The target is the pilus biosynthesis protein PilZ from Pseudoalteromonadaceae.

Target sequence: MQELLVDIEDQDELYRSYMPFLKSGGIFIKTNTRFDMGAAVSLRIMLPDALEEEEATGKVVWITPQGAQNSNPPGIGVSFDTEFELLNDKIVKLLGTALNHDKPTYTM

Starting minibinder sequence: SMSYEEIKELMEKLLIDFFKENFKDEKLVERLSKNIMRQIDEYFDEGMDSLEEFLDSIQEFINDDDSEDNPSLKAVLIFLQEELEEMEEEEEQ

In silico complex, binder last:
């Protein structure tokens, strides 16, 4: 299982990375590393203003190739495994009303 | 045994099942799956008339150096190849 280190500097980056349309939530990770669809990954996530990393596991459900027409960076979307509801809830709380906006993200 | 049209329907079902496991919205699942199927149609020959022939064609695409120019489609085809091979084994008695 490949481990990914994810540093999310601020709420704007968190908003752009977050994938609310996934059942358990998930995040988009900018990377040029190749992954297979459905691959299991381990995550170490530094949320904005956090003192400690969050640990999670998930699977790849989204791939943005290099050179995407809409200027989205290359990377992967990782769906959190179901046991990480607390992490997902924390992200939702950090984003608050920003989730109601139609601003572009790295995915949708 | 299976026509190309039947193989496409099976692949789309496999994609829908995969995305439904992780995505909330069925309309989004359908849109993602159809978009992937459109890309597959651009690379593969409508004249194929067996699953074995199609699986060989997927393997040739995956092994071709040019497939590295489309890594997202390559990743999806690897997933579909594995699923199709598993389904074929389960149907054999």
């Amino acid at each position: 299982m490949q481990e990914l280190l994810v540093d999310i500097e601020d709420q704007d980056e968190l908003y752009r990375s977050y994938m609310p349309f996934l059942k358990s939530g998930g995040i988009f990770i900018k990377t040029n590393t190749r992954f297979d669809m459905g691959a299991a990954v381990s995550l170490r996530i530094m949320l904005p203003d956090a003192l400690e990393e969050e640990e999670a596991t998930g699977k790849v459900v989204w791939i943005t190739p290099q050179g995407a027409q809409n200027s989205n960076p290359p990377g992967i979307g990782v769906s959190f495994d179901t046991e990480f509801e607390l992490l997902n809830d924390k992200i939702v709380k950090l984003l608050g009303t920003a989730l109601n906006h139609d601003k572009p993200t790295y995915t949708m | 045994s299976m026509s190309y049209e039947e193989i496409k329907e099976l692949m789309e079902k496999l994609l829908i099942d995969f995305f439904k496991e992780n995505f909330k919205d069925e309309k989004l699942v359908e849109r993602l799956s159809k978009n992937i199927m459109r890309q597959i149609d651009e690379y593969f020959d409508e004249g194929m008339d067996s699953l074995e022939e199609f699986l060989d064609s997927i393997q040739e695409f995956i092994n071709d150096d040019d497939s590295e120019d489309n890594p997202s489609l390559k990743a999806v085809l690897i997933f579909l190849q594995e699923e199709l091979e598993e389904m074929e084994e389960e149907e054999e008695q």

All structures and binding outcomes here are predictions from modeled interfaces, not measurements.

Q: The first variant changes the binder's Phe18 to Tyr, Glu68 to His and Ser72 to Gly. Phe18 packs against the target's Met37, Gly38 and Val61, Glu68 forms a salt bridge with Arg34, and Ser72 grazes Ile63 and Pro65. What happens?

A: Computed binding goes down sharply, and the starting sequence remains the working design. No reliable complex emerges. A hydroxyl in a nonpolar patch, a lost charge pair or a helix loosened by glycine could each contribute.

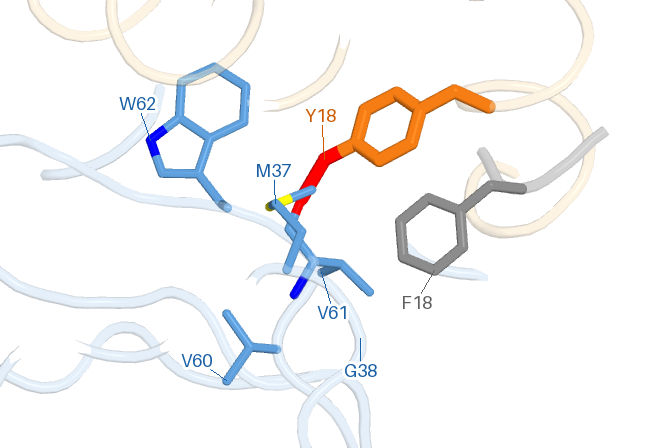
Phe18 to Tyr near the target's Met37, Gly38 and Val61, with the old side chain gray, the new one orange and target residues blue. Dashes in these pictures mark polar contacts in a single prediction; only those that persist from model to model count as bonds in the text.

Q: Binder Phe19 brushes the target's Val61, Leu28 rests against Phe21 and Met108, and Glu68 pairs with Arg34. What follows from Phe19 to Leu, Leu28 to Val and Glu68 to Trp?

A: The trio is predicted to impair binding severely and is dropped. Its placement is uncertain. Smaller side chains at 19 and 28 may leave gaps, and tryptophan cannot form a salt bridge, but these effects cannot be separated.

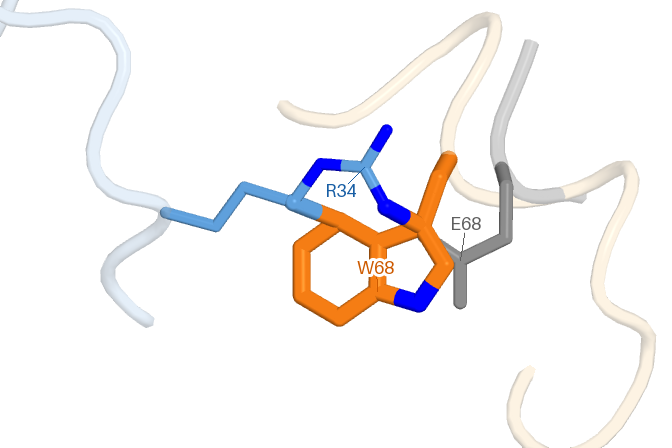
Glu68 to Trp beside the target's Arg34.

Q: The binder's loop residue Lys24 hydrogen-bonds to the backbone of the target's Pro20 and Phe21 and packs along Phe21, Leu22 and Lys23. Leu51 has no consistent target contact, while Ala75 sits against Asp36. How do Lys24 to Pro, Leu51 to Glu and Ala75 to Ser fare?

A: They are computed to be highly unfavorable, with no dependable binding mode, and are discarded. Proline lacks an amide hydrogen and might disrupt the backbone pairing, though the other mutations may share the blame.

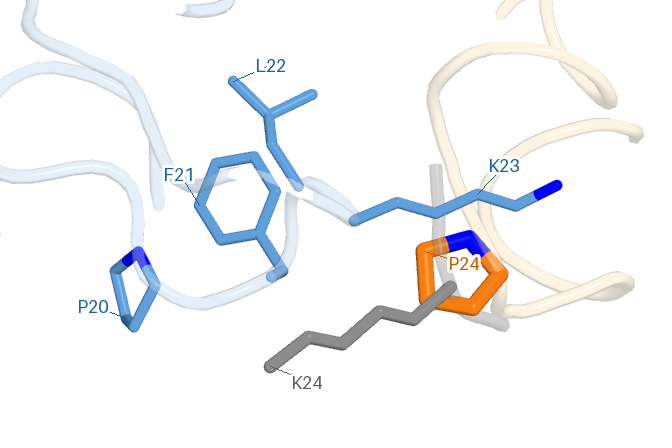
Lys24 to Pro alongside the target's Pro20, Phe21, Leu22 and Lys23.

Q: In the same binder loop, Phe23 nestles among the target's Phe21, Leu22, Val61 and Trp62. What does Phe23 to Arg do?

A: Computed binding goes down steeply, so Phe23 stays. The variant cannot be placed with confidence. This hydrophobic pocket probably suits an aromatic ring and offers little compensation for burying a charge.

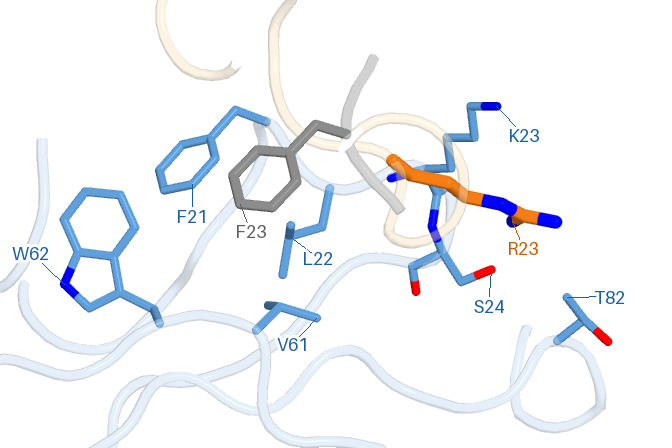
Phe23 to Arg, laid onto the working design's pose, among the target's Phe21, Leu22, Val61 and Trp62.

Q: Binder Phe18 covers the target's Met37, Gly38 and Val61, Lys20 hydrogen-bonds through its backbone to Lys23, and Ile78 skims Asp36. What comes of Phe18 to Ile, Lys20 to Val and Ile78 to Met?

A: The combination is predicted to impair binding greatly and is set aside. No trustworthy complex is available to explain it. Isoleucine and valine branch close to the backbone and may fit this helix poorly, but neither is tested alone.

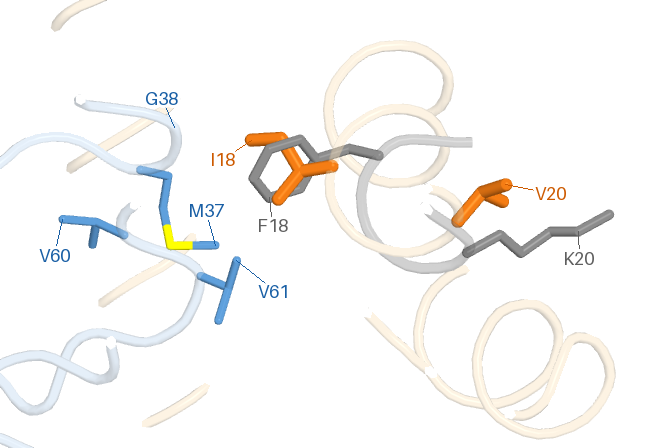
Phe18 to Ile and Lys20 to Val, with the target's Met37, Gly38, Val60 and Val61.

Q: Binder Ile78 makes only glancing contact with the target's Asp36. What is the effect of Ile78 to Phe?

A: Computed binding is essentially unchanged, and Ile78 is retained. The ring does pack against Asp36, but a nonpolar group probably gains little from covering a carboxylate.

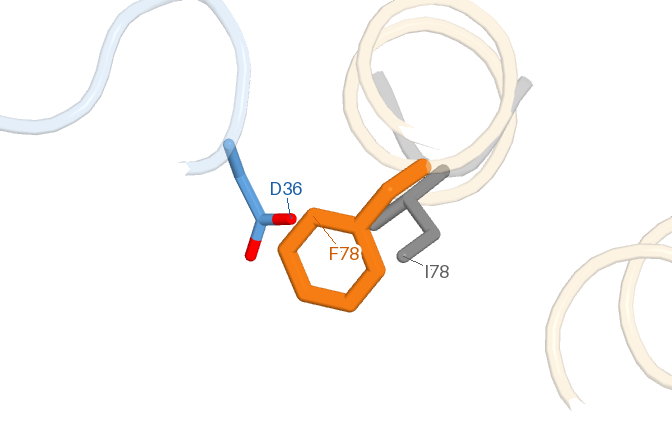
Ile78 to Phe next to the target's Asp36.

Q: Binder Lys74 lies near the target's Arg34, and both are positively charged. How does Lys74 to Met compare?

A: Computed binding holds about level, so the working design keeps lysine. Methionine removes the like-charge pairing and only brushes Arg34. The repulsion may cost little because both side chains are long and flexible.

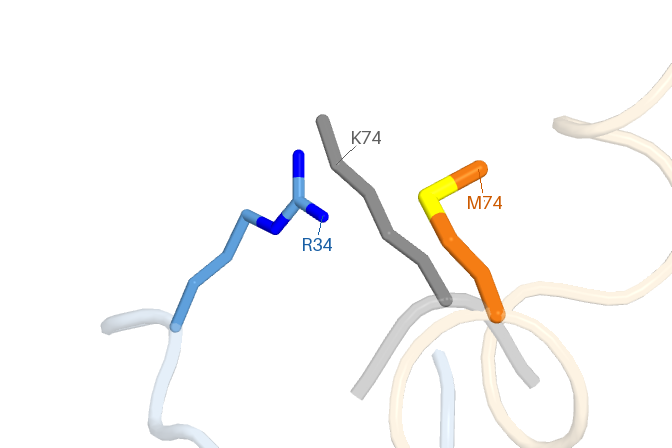
Lys74 to Met near the target's Arg34.

Q: Phe19, in the binder's first helix, lightly touches the target's Val61. What about Phe19 to Tyr?

A: This mutation is predicted to improve binding, and Tyr19 enters the working design. It grazes Met37 as well as Val61. Keeping the ring while extending its reach may help, although such light contacts do not fully explain the gain.

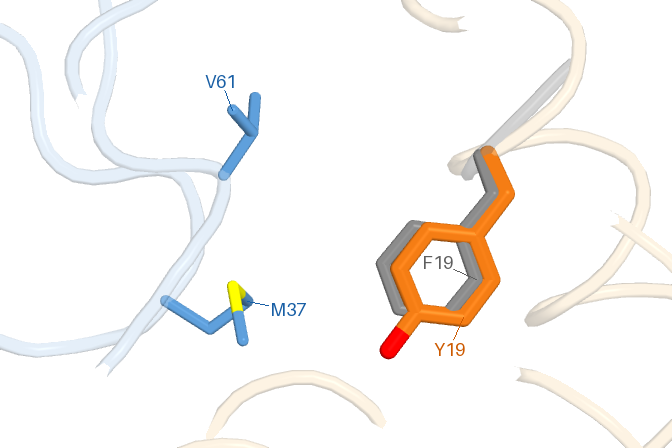
Phe19 to Tyr with the target's Met37 and Val61.

Q: Leu28, in the binder's second helix, packs against the target's Phe21 and Met108. What does Leu28 to Glu bring?

A: Computed binding goes down, and leucine stays. Glutamate loses Phe21 and scarcely reaches Met108, while the binder's Phe23 no longer packs on the target's Trp62. Leucine likely both covers a nonpolar patch and steadies the neighboring loop.

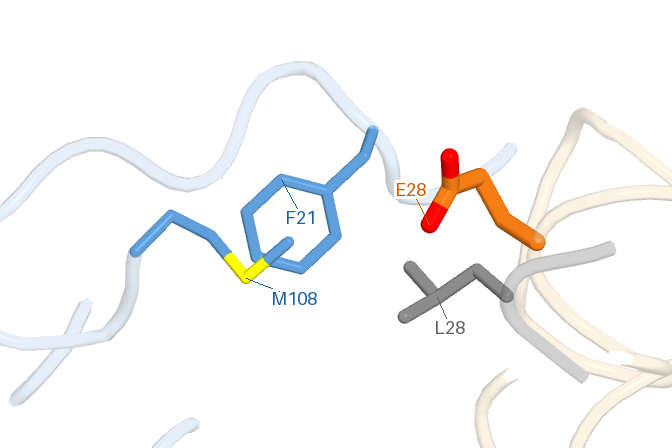
Leu28 to Glu beside the target's Phe21 and Met108.

Q: Binder Glu21 forms a salt bridge with the target's Lys59. What is predicted for Glu21 to Gln?

A: Computed binding hardly moves, and Glu21 remains. Glutamine gives up the bridge and just brushes the target's Lys23, suggesting that this charge pair contributes little.

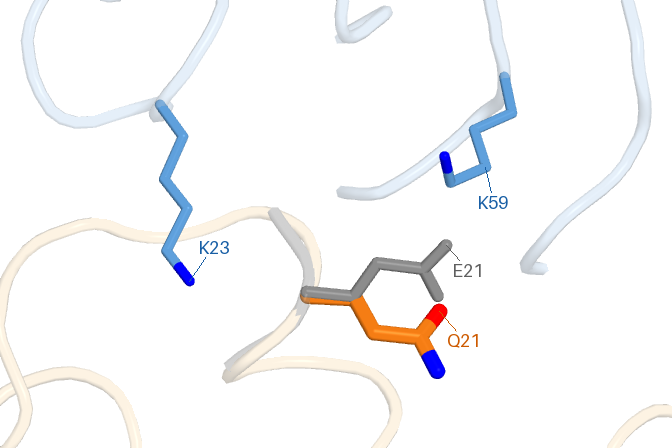
Glu21 to Gln with the target's Lys23 and Lys59.

Q: Pro71, in the binder's fourth helix, leans on the target's Pro65. How does Pro71 to Asp turn out?

A: It is computed to be favorable and joins Tyr19 in the working design. Asp71 forms a salt bridge with the target's Arg34, while binder Glu68 loses its own. Binder Ser72 now packs on Pro65, and Ala75 gains a backbone hydrogen bond with the target's Met37. Since one bridge replaces another, the benefit may come from better seating of the helix.

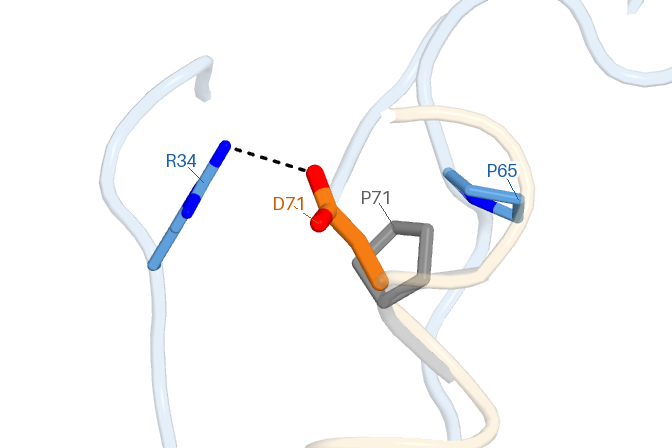
Pro71 to Asp near the target's Arg34 and Pro65.

Q: Binder Arg31 makes slight contact with the target's Met108. What happens with Arg31 to Val?

A: The mutation is computed to be roughly neutral and is not adopted. Valine has no lasting target contact, so the original touch probably matters little.

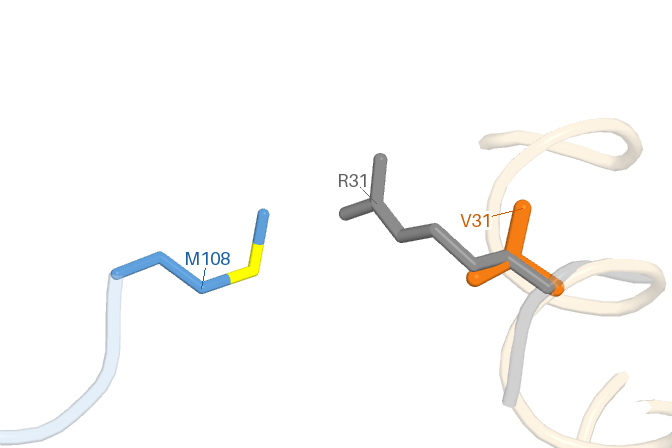
Arg31 to Val near the target's Met108.

Q: Binder Tyr19 grazes the target's Met37 and Val61, and both Val76 and Phe79 press against Met37. What results from Tyr19 to Ser, Val76 to Thr and Phe79 to Val?

A: Computed binding goes down by a wide margin, leaving the working design as it is. No convincing complex forms in the model. Each mutation removes nonpolar surface near Met37, a plausible shared cause.

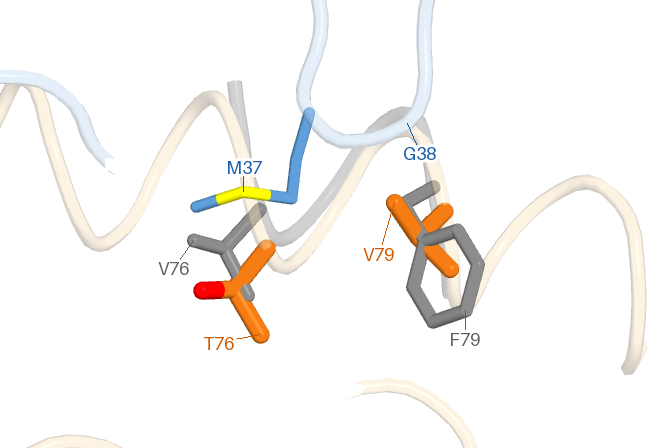
Phe79 to Val and Val76 to Thr, laid onto the working design's pose, beside the target's Met37 and Gly38.

Q: Binder Glu21 pairs with the target's Lys59, Leu28 contacts Phe21 and Met108, and Ser72 lies against Ile63 and Pro65. How do Glu21 to Tyr, Leu28 to Met and Ser72 to His perform?

A: The set is computed to be very unfavorable and is not kept. Its position on the target is unresolved. Glutamine at 21 is tolerated, so charge loss alone seems an unlikely cause, and the new side chains may instead fit poorly.

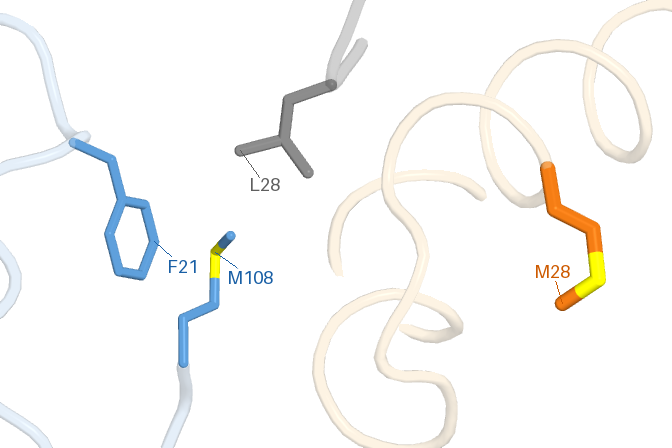
Leu28 to Met, laid onto the working design's pose, with the target's Phe21 and Met108.

Q: The backbones of binder Lys20 and Asn22 hydrogen-bond to the target's Lys23. Asn22 also hydrogen-bonds to Lys59 and packs on Val61, while Asp71 pairs with Arg34. What follows from Lys20 to Arg, Asn22 to Met and Asp71 to Asn?

A: Together they are predicted to impair binding heavily, and none is carried forward. The backbone bonds survive, and Met22 packs against Lys59, Val61 and Ser79, but the hydrogen bond to Lys59 is gone. Asn71 merely grazes Arg34. Losing these polar interactions may outweigh the added packing.

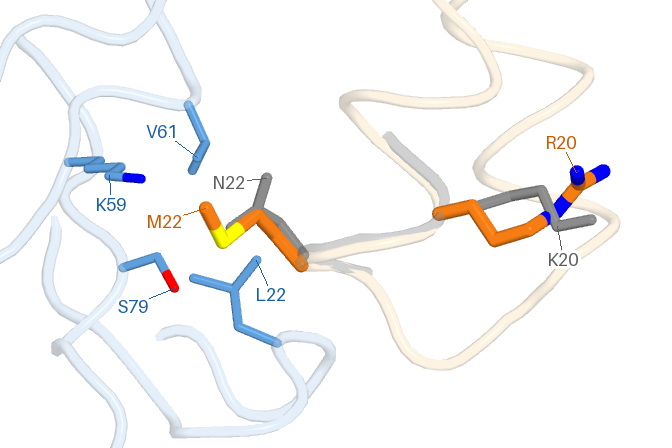
Asn22 to Met and Lys20 to Arg, with the target's Leu22, Lys59, Val61 and Ser79.

Q: Binder Asn22 bonds to the target's Lys23 and Lys59 and rests on Val61. Lys24 bonds to the backbone of Pro20 and Phe21 and lies along Phe21, Leu22 and Lys23, while Ser72 contacts Ile63 and Pro65. What do Asn22 to His, Lys24 to Glu and Ser72 to Leu do?

A: Computed binding goes up, and all three enter the working design. His22 keeps the backbone bond to Lys23, packs on Lys59, Val61 and Ser79, and hydrogen-bonds to Ser79. Glu24 retains only the backbone bond to Phe21 and packing on Lys23. Leu72 packs on Ile63. Elsewhere, binder Glu68 meets the target's Gln66, and Lys74 again lies near Arg34. Histidine's mix of packing and hydrogen bonding may help, as may glutamate's charge near Lys23 and leucine's nonpolar surface, but their shares are unknown.

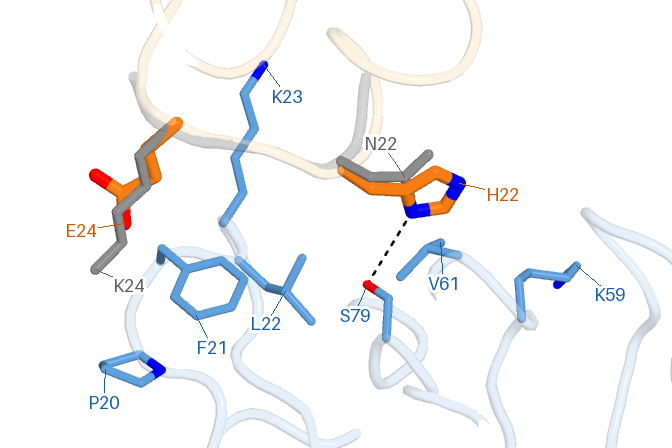
Asn22 to His and Lys24 to Glu, with the target's Pro20, Phe21, Leu22, Lys23, Lys59, Val61 and Ser79.

This variant is the best overall, combining Phe19 to Tyr, Asn22 to His, Lys24 to Glu, Pro71 to Asp and Ser72 to Leu. Its interface is modeled with confidence, and its predicted binding is far better than the starting design's.

Final sequence: SMSYEEIKELMEKLLIDFYKEHFEDEKLVERLSKNIMRQIDEYFDEGMDSLEEFLDSIQEFINDDDSEDNDLLKAVLIFLQEELEEMEEEEEQ

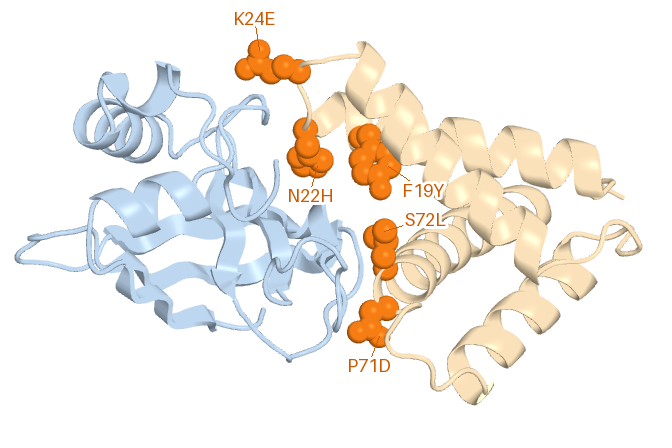
The final complex, with the target pale blue, the binder pale orange and side chains that differ from the start as orange spheres.

The predictions favor a binder that covers PilZ's nonpolar patches. The clearest cases are binder Phe23, in the pocket of target Phe21, Leu22, Val61 and Trp62, and binder Leu28, against Phe21 and Met108. Charged replacements at either position are computed to be unfavorable. Around the target's Met37, the favored design has tyrosine at 19 and nonpolar Phe18, Val76 and Phe79, though those three are only ever mutated alongside other residues.

Among polar contacts, the predictions favor aspartate at binder position 71 facing the target's Arg34, and backbone hydrogen bonds from binder positions 20, 22, 24 and 75 to the target's Lys23, Phe21 and Met37. His22, Glu24 and Leu72 are supported as a group. The single mutations tried at 21, 31, 74 and 78 make little predicted difference. On weaker evidence from combined mutations, the predictions also argue against proline at 24, shrinking the side chains around Met37 and giving up the charge at 71.